# Side-chain changes in a minibinder against a bacterial globin domain

The target is a bacterial globin domain-containing protein: MNFMSKLYGFLTLGRTALLPMPSAESKVDGSISARQAWLVQSSWKHVRPIADQAATLFYDKLFELDPSIKPLFAHTEMKEQQKKLMQTMTVVVNGLNRLDKMVPAVQALGKRHIDYGVQADHYSTVGAALLWTLQQGLGEAFTPEVEEAWSVTYTVLAGTMQGAAAEVTV

The starting binder is a helical miniprotein of 73 residues: SNDAWKDEAALAIFDGAEMAAKYGKPEEALKYLRKARKIYKEHGLDDLVELVDKLIEGVKEGKTPKELMDILV

This is the structural model for those sequences.
Amino acid sequence: MNFMSKLYGFLTLGRTALLPMPSAESKVDGSISARQAWLVQSSWKHVRPIADQAATLFYDKLFELDPSIKPLFAHTEMKEQQKKLMQTMTVVVNGLNRLDKMVPAVQALGKRHIDYGVQADHYSTVGAALLWTLQQGLGEAFTPEVEEAWSVTYTVLAGTMQGAAAEVTV
Amino acid sequence: SNDAWKDEAALAIFDGAEMAAKYGKPEEALKYLRKARKIYKEHGLDDLVELVDKLIEGVKEGKTPKELMDILV
């Protein structure tokens, strides 16, 4: 029985199908709705118990999708980077109801990524690796609606970082 | 949602970082960060307590805004 089967079995034993779900109006312009924020937060609860495995999956997939990203981590202690990723993701996900308070921090992060050599096309690769990792970790709980919620959320955050980065390179 | 403490703790981190980084007010920053720490501790999130403790130590040591953001990323 491989690691992925273990994770899938763990997640399917959860009670995700019985969680309360608020009603929300979705915006067609791609903003994060209250329901989408709730779906991201609710699904993240089930990823946190397997944070170490999820972080490993994410970086392994990221480097598989674009090996040119790997040199950006040449001087990085990857176990500490994996821990930092999961901690910071949890704080960001927990704060989605106050996205306005996160914008300055997300903009600063985008500007610092230029200093590390991060390029615009790296953000789409990161998004793909993130969604893939969530699919592996959540299994059947990664419904099309949950996937869309994560995709919209990432697009807003990545767009904020890319917009700040573009201002620096002018 | 009965998860309002999550919003409160996350906001306290961002407010604390803003006080230290933007306004140069380390004592106000520590007040916010200790609030976040208490919330995470009360809810058994020891990994987030560890993160907040790194931020508290950084503020006490006079880390720059860039160095404090490196703790988060």

The site is mostly helical. It combines nonpolar target residues (V91, M102, A105, L109) with polar ones (Q87, N94, N97) and many positive charges (K45, R48, K83, K84, R98, K101). The binder meets it with helices 1, 3 and 4.

All structures and binding outcomes here are computed predictions, not laboratory measurements. Each variant is built on the best design so far, called the template, and compared with it.

## L11→V

Swap in L11→V and the design ends up a stronger predicted binder. In helix 1, leucine rests against the target's R98 and K101, and valine keeps both partners. Elsewhere, binder K66 gains contact with target R112, while hydrogen bonds to target N97 and K84 disappear. The shorter side chain may fit better against the hydrocarbon stems of arginine and lysine, though the contacts offer no clear explanation. This variant becomes the template.

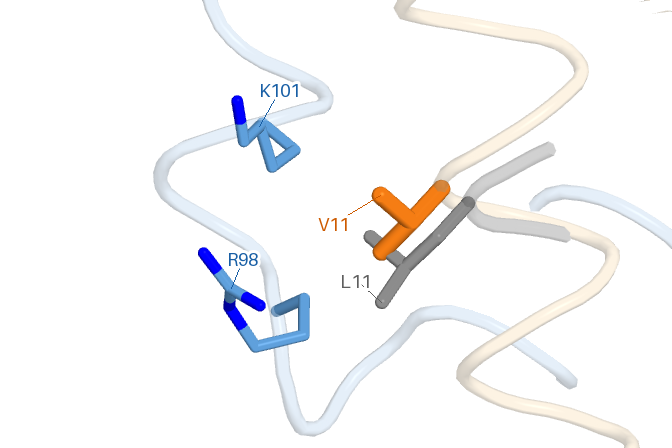
L11→V beside target R98 and K101, with the old side chain in gray, the new one in orange and target residues in blue. Each close-up shows one of several predicted models, with close polar atoms joined by dashes; the discussion ignores those that don't recur across predictions.

## D47→L and I71→E

In short, the prediction for D47→L with I71→E is far worse. Binder D47, in helix 3, forms a salt bridge with target R48 and a backbone hydrogen bond to target Q87, while I71, in helix 4, only grazes target K84. The variant cannot be placed reliably on the target. Losing the salt bridge is a plausible cause, but this pair alone cannot separate the two changes.

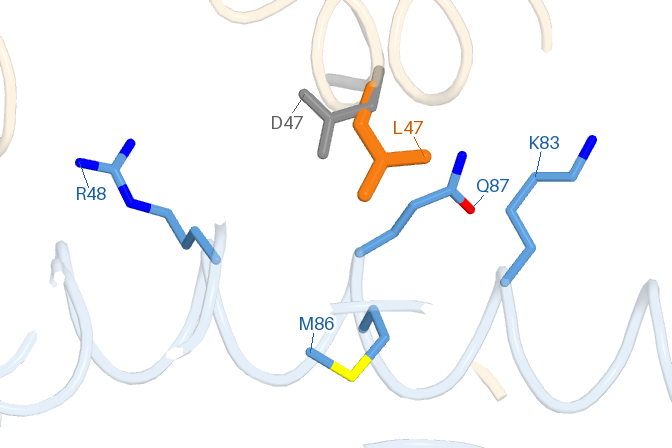
D47→L with target R48, K83, M86 and Q87.

## I71→K

With I71→K, the binder is expected to hold the target much less strongly. Lysine, like isoleucine, only brushes target K84, so the contacts do not explain the drop. One possibility is repulsion between the two lysines, since charges act on each other without close packing.

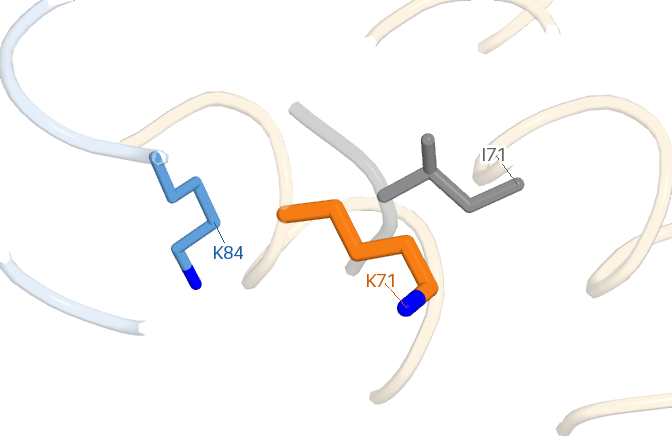
I71→K near target K84.

## F14→H

Incorporating F14→H reduces predicted affinity. This helix 1 phenylalanine nestles among target V91, K101, M102 and A105. Histidine instead lies against target K101 and P104 and hydrogen-bonds to the K101 backbone, and binder K66 loses its packing against target R112. The new bond apparently cannot repay the nonpolar contact given up by the smaller, more polar ring. The template keeps F14.

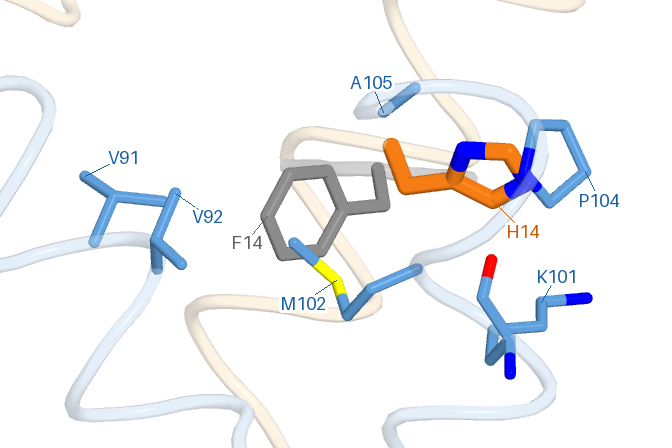
F14→H among target V91, K101, M102, P104 and A105.

## D15→G and E18→D

Swap in D15→G and E18→D, and the modelled binder ends up far weaker. In helix 1, D15 lies against target K101 and forms a salt bridge with it, while E18 just reaches target P104. Neither replacement holds a steady contact. Binder F14 also loses target K101, although binder D7 gains target R98. The missing charge pair and glycine's tendency to loosen helices could both contribute, but neither change is isolated here.

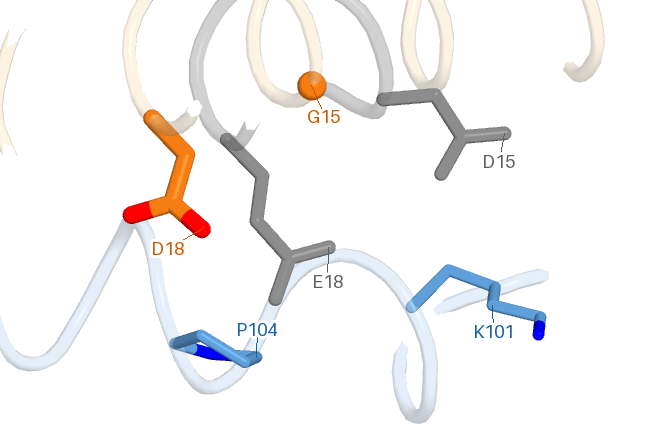
D15→G and E18→D with target K101 and P104.

## L48→G

The computed verdict on L48→G is much worse. The helix 3 leucine sits against target Q87 and T90, and with glycine there is no dependable bound arrangement. Removing the side chain probably leaves a gap at the interface and may also destabilize the helix.

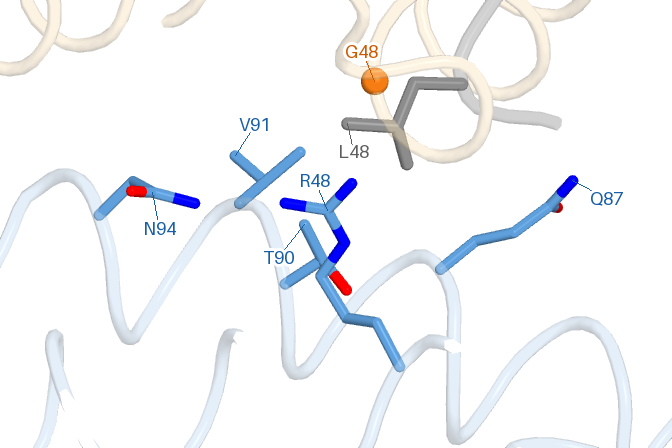
L48→G with target Q87, T90, V91 and N94.

## I71→E

Given I71→E alone, the binder is predicted to bind about as strongly as the template. Glutamate only skims target K84 and T88, forming no salt bridge. Elsewhere, binder D7 regains its hydrogen bond to target N97, and binder V73 meets target R112. The change is not kept, but it is informative: it points to D47→L as the likely problem in the earlier pair, and it supports a charge explanation for I71→K.

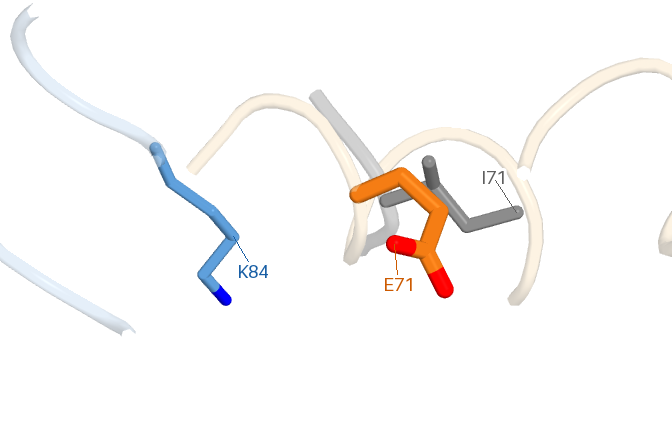
I71→E near target K84.

## D7→V

Incorporating D7→V greatly boosts predicted affinity. In the template, this helix 1 aspartate makes only glancing contact with target Q41, N94, G95 and N97, whereas valine settles against N97. A charged group pays a price for shedding water at an interface, and this one has no firm partner to compensate. A compact nonpolar side chain plausibly avoids that cost while adding packing. The template now carries V7 and V11.

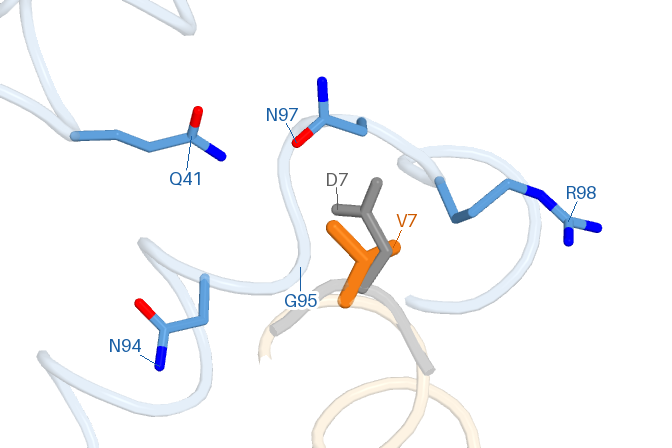
D7→V with target Q41, N94, G95, N97 and R98.

## I13→V

Put in I13→V and the result is a much weaker binder in the prediction. Both side chains reach target V91 from helix 1, but the surroundings change. Binder V11 loses target R98, and target K101 loses both its contact with binder F14 and its salt bridge with binder D15. Binder F14 and L48 pick up target V92 and V91, respectively. Removing a single carbon may be enough to alter how the helix sits.

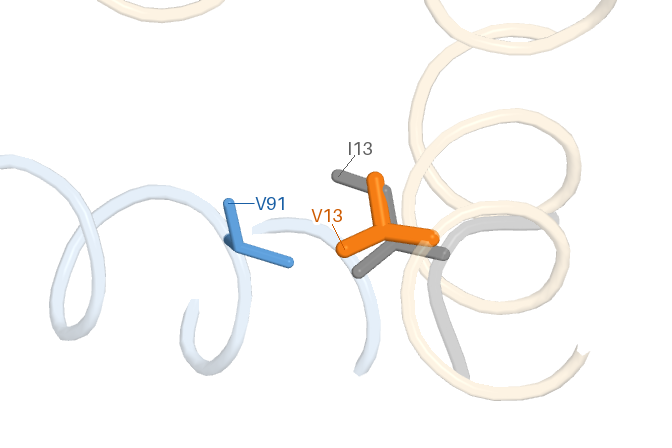
I13→V beside target V91.

## L51→A

For L51→A, the predicted outcome is far worse. Alanine still touches target Q87 from helix 3, as leucine does, but the binder shifts on the target. Leucine's bulk may act as a spacer that holds the helix in position.

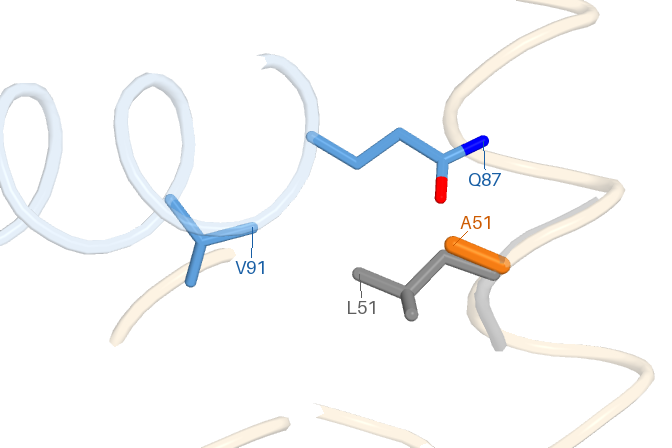
L51→A with target Q87 and V91.

## I13→L

If the template takes I13→L, it is expected to bind much less tightly. Leucine keeps the contact with target V91, yet binder A10 moves from target N94 to M102, and binder V11 and F14 lose target R98 and K101, respectively. Other contacts form with target V91 and K84. Since leucine and isoleucine are isomers, and valine also fares poorly, this position seems to need both isoleucine's size and its branching.

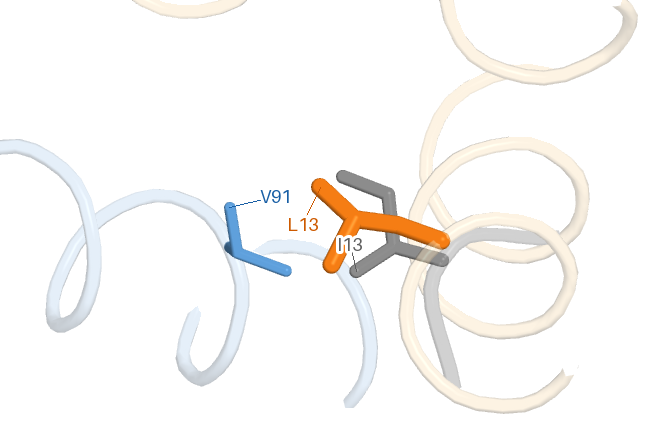
I13→L beside target V91.

## A17→L and L45→E

Incorporating A17→L and L45→E raises computed affinity. In helix 1, A17 has no steady partner, whereas leucine reaches target L109. In a binder loop, L45 hardly meets target R48, whereas glutamate forms a salt bridge with it. Elsewhere, binder D3 gains a salt bridge to target K45, and binder K66 loses its contacts with target R112 and D115.

Both changes make chemical sense, one joining nonpolar side chains and the other opposite charges, but their shares of the gain are unknown. Both enter the template.

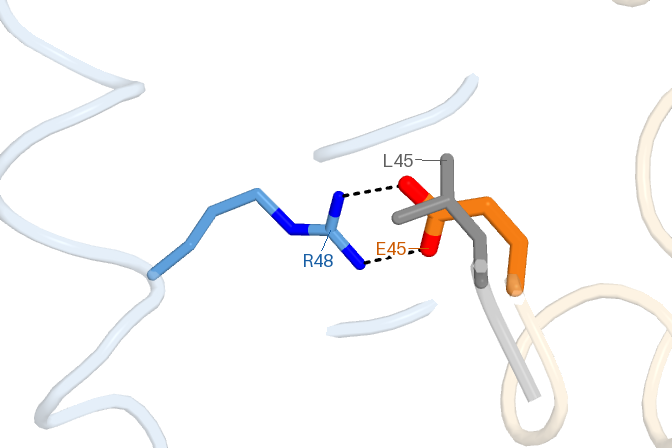
L45→E beside target R48.

## V7→Y

Swap in V7→Y and predicted binding ends up weaker. Tyrosine still lies against target N97, but binder F14 loses target G95 and K101, and binder A21 loses target A108. Binder K66 recovers its earlier partners, and binder A10 gains target V91. The large ring may nudge helix 1 out of its preferred position, so the template keeps valine.

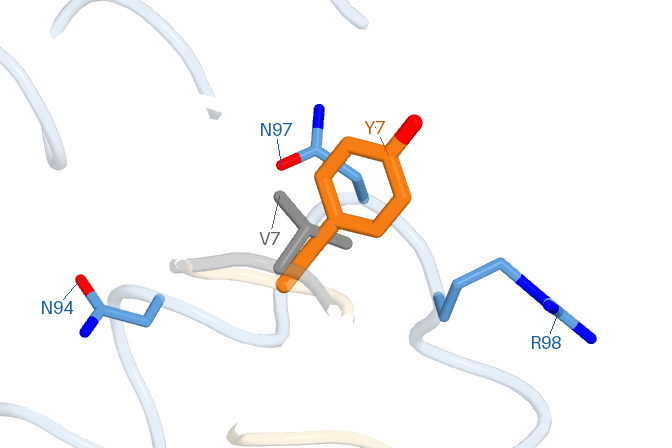
V7→Y with target N94, N97 and R98.

## D3→L and I71→L

Taken together, D3→L and I71→L are predicted to be much worse. Binder D3, early in helix 1, forms a salt bridge with target K45, while binder I71 has only marginal contact with target K84. No trustworthy complex emerges for the variant. Leucine cannot replace the charge pair, though an effect at position 71 cannot be excluded.

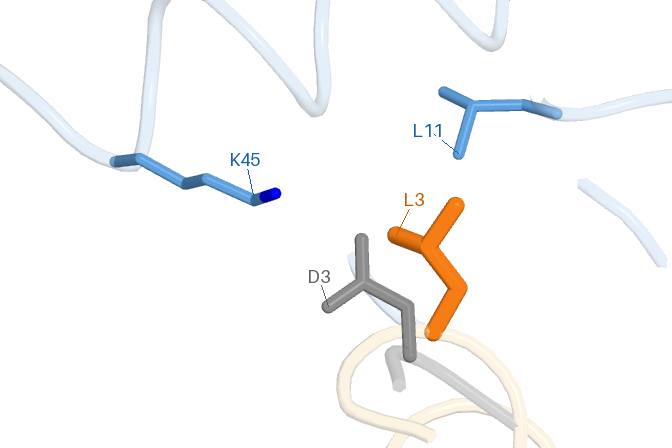
D3→L with the target's L11 and K45, shown with the variant laid onto the template's pose.

## D15→L

With D15→L, the design is predicted to bind far less strongly. The aspartate supplies both packing and a salt bridge to target K101, and the leucine variant has no reliable placement. Leucine suits helices well, so this result suggests that the charge itself matters, and that its loss may also have hurt the earlier variant containing D15→G.

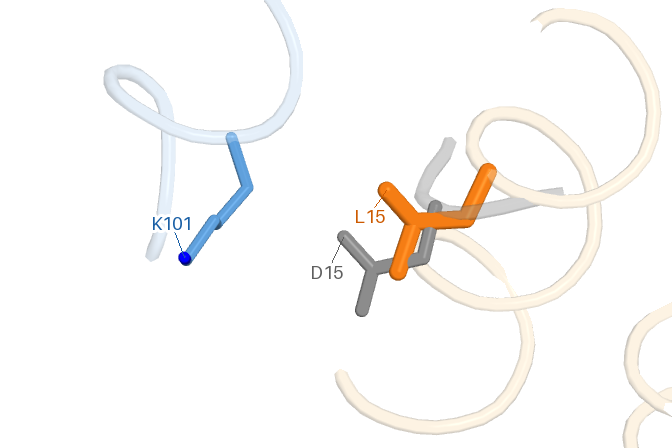
D15→L beside target K101.

## D3→W and K54→R

Incorporating D3→W and K54→R sharply reduces expected affinity. Tryptophan removes the acidic partner of target K45 and adds considerable bulk. Arginine preserves the charge of binder K54, a helix 3 residue that scarcely reaches target E80. The bound arrangement is too uncertain to read new contacts from. Both variants lacking D3 fare poorly, which hints that its salt bridge matters, but each carries a second change.

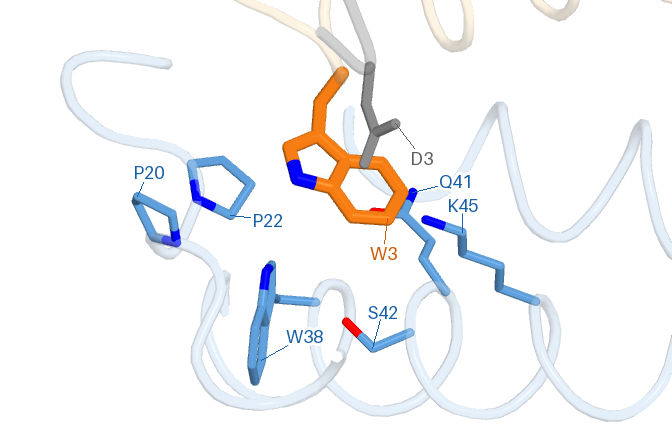
D3→W with target W38, Q41, S42 and K45.

## The final design

The best design combines D7→V, L11→V, A17→L and L45→E. It is predicted to bind far better than the start, and its interface is modelled with confidence.

Its sequence is: SNDAWKVEAAVAIFDGLEMAAKYGKPEEALKYLRKARKIYKEHGEDDLVELVDKLIEGVKEGKTPKELMDILV

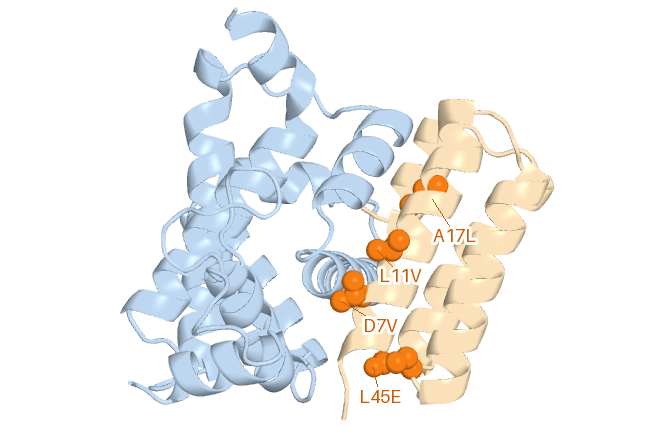
The final complex, with the target in pale blue, the binder in pale orange and the side chains that differ from the start as orange spheres.

## What this target wants from a binder

The predictions favor a closely fitted nonpolar face on binder helix 1: compact valines at 7 and 11 against target N97, R98 and K101, isoleucine at 13 against target V91, and phenylalanine at 14 among target V91, M102 and A105. On helix 3, they favor the bulk of leucine at 48 and 51, around target Q87. Leucine at 17 and glutamate at 45, facing target L109 and R48, are favored as a pair.

Around this core, the target's positive charges appear to call for acidic partners. The clearest case is binder D15 opposite target K101, with less direct support for binder D47 and D3. Binder position 71 tolerates glutamate without benefit.

The predictions argue against lysine at binder position 71, aspartate or tyrosine at 7, histidine at 14, and very small side chains at 48 or 51. At position 13, even replacements as similar as valine and leucine are strongly disfavored.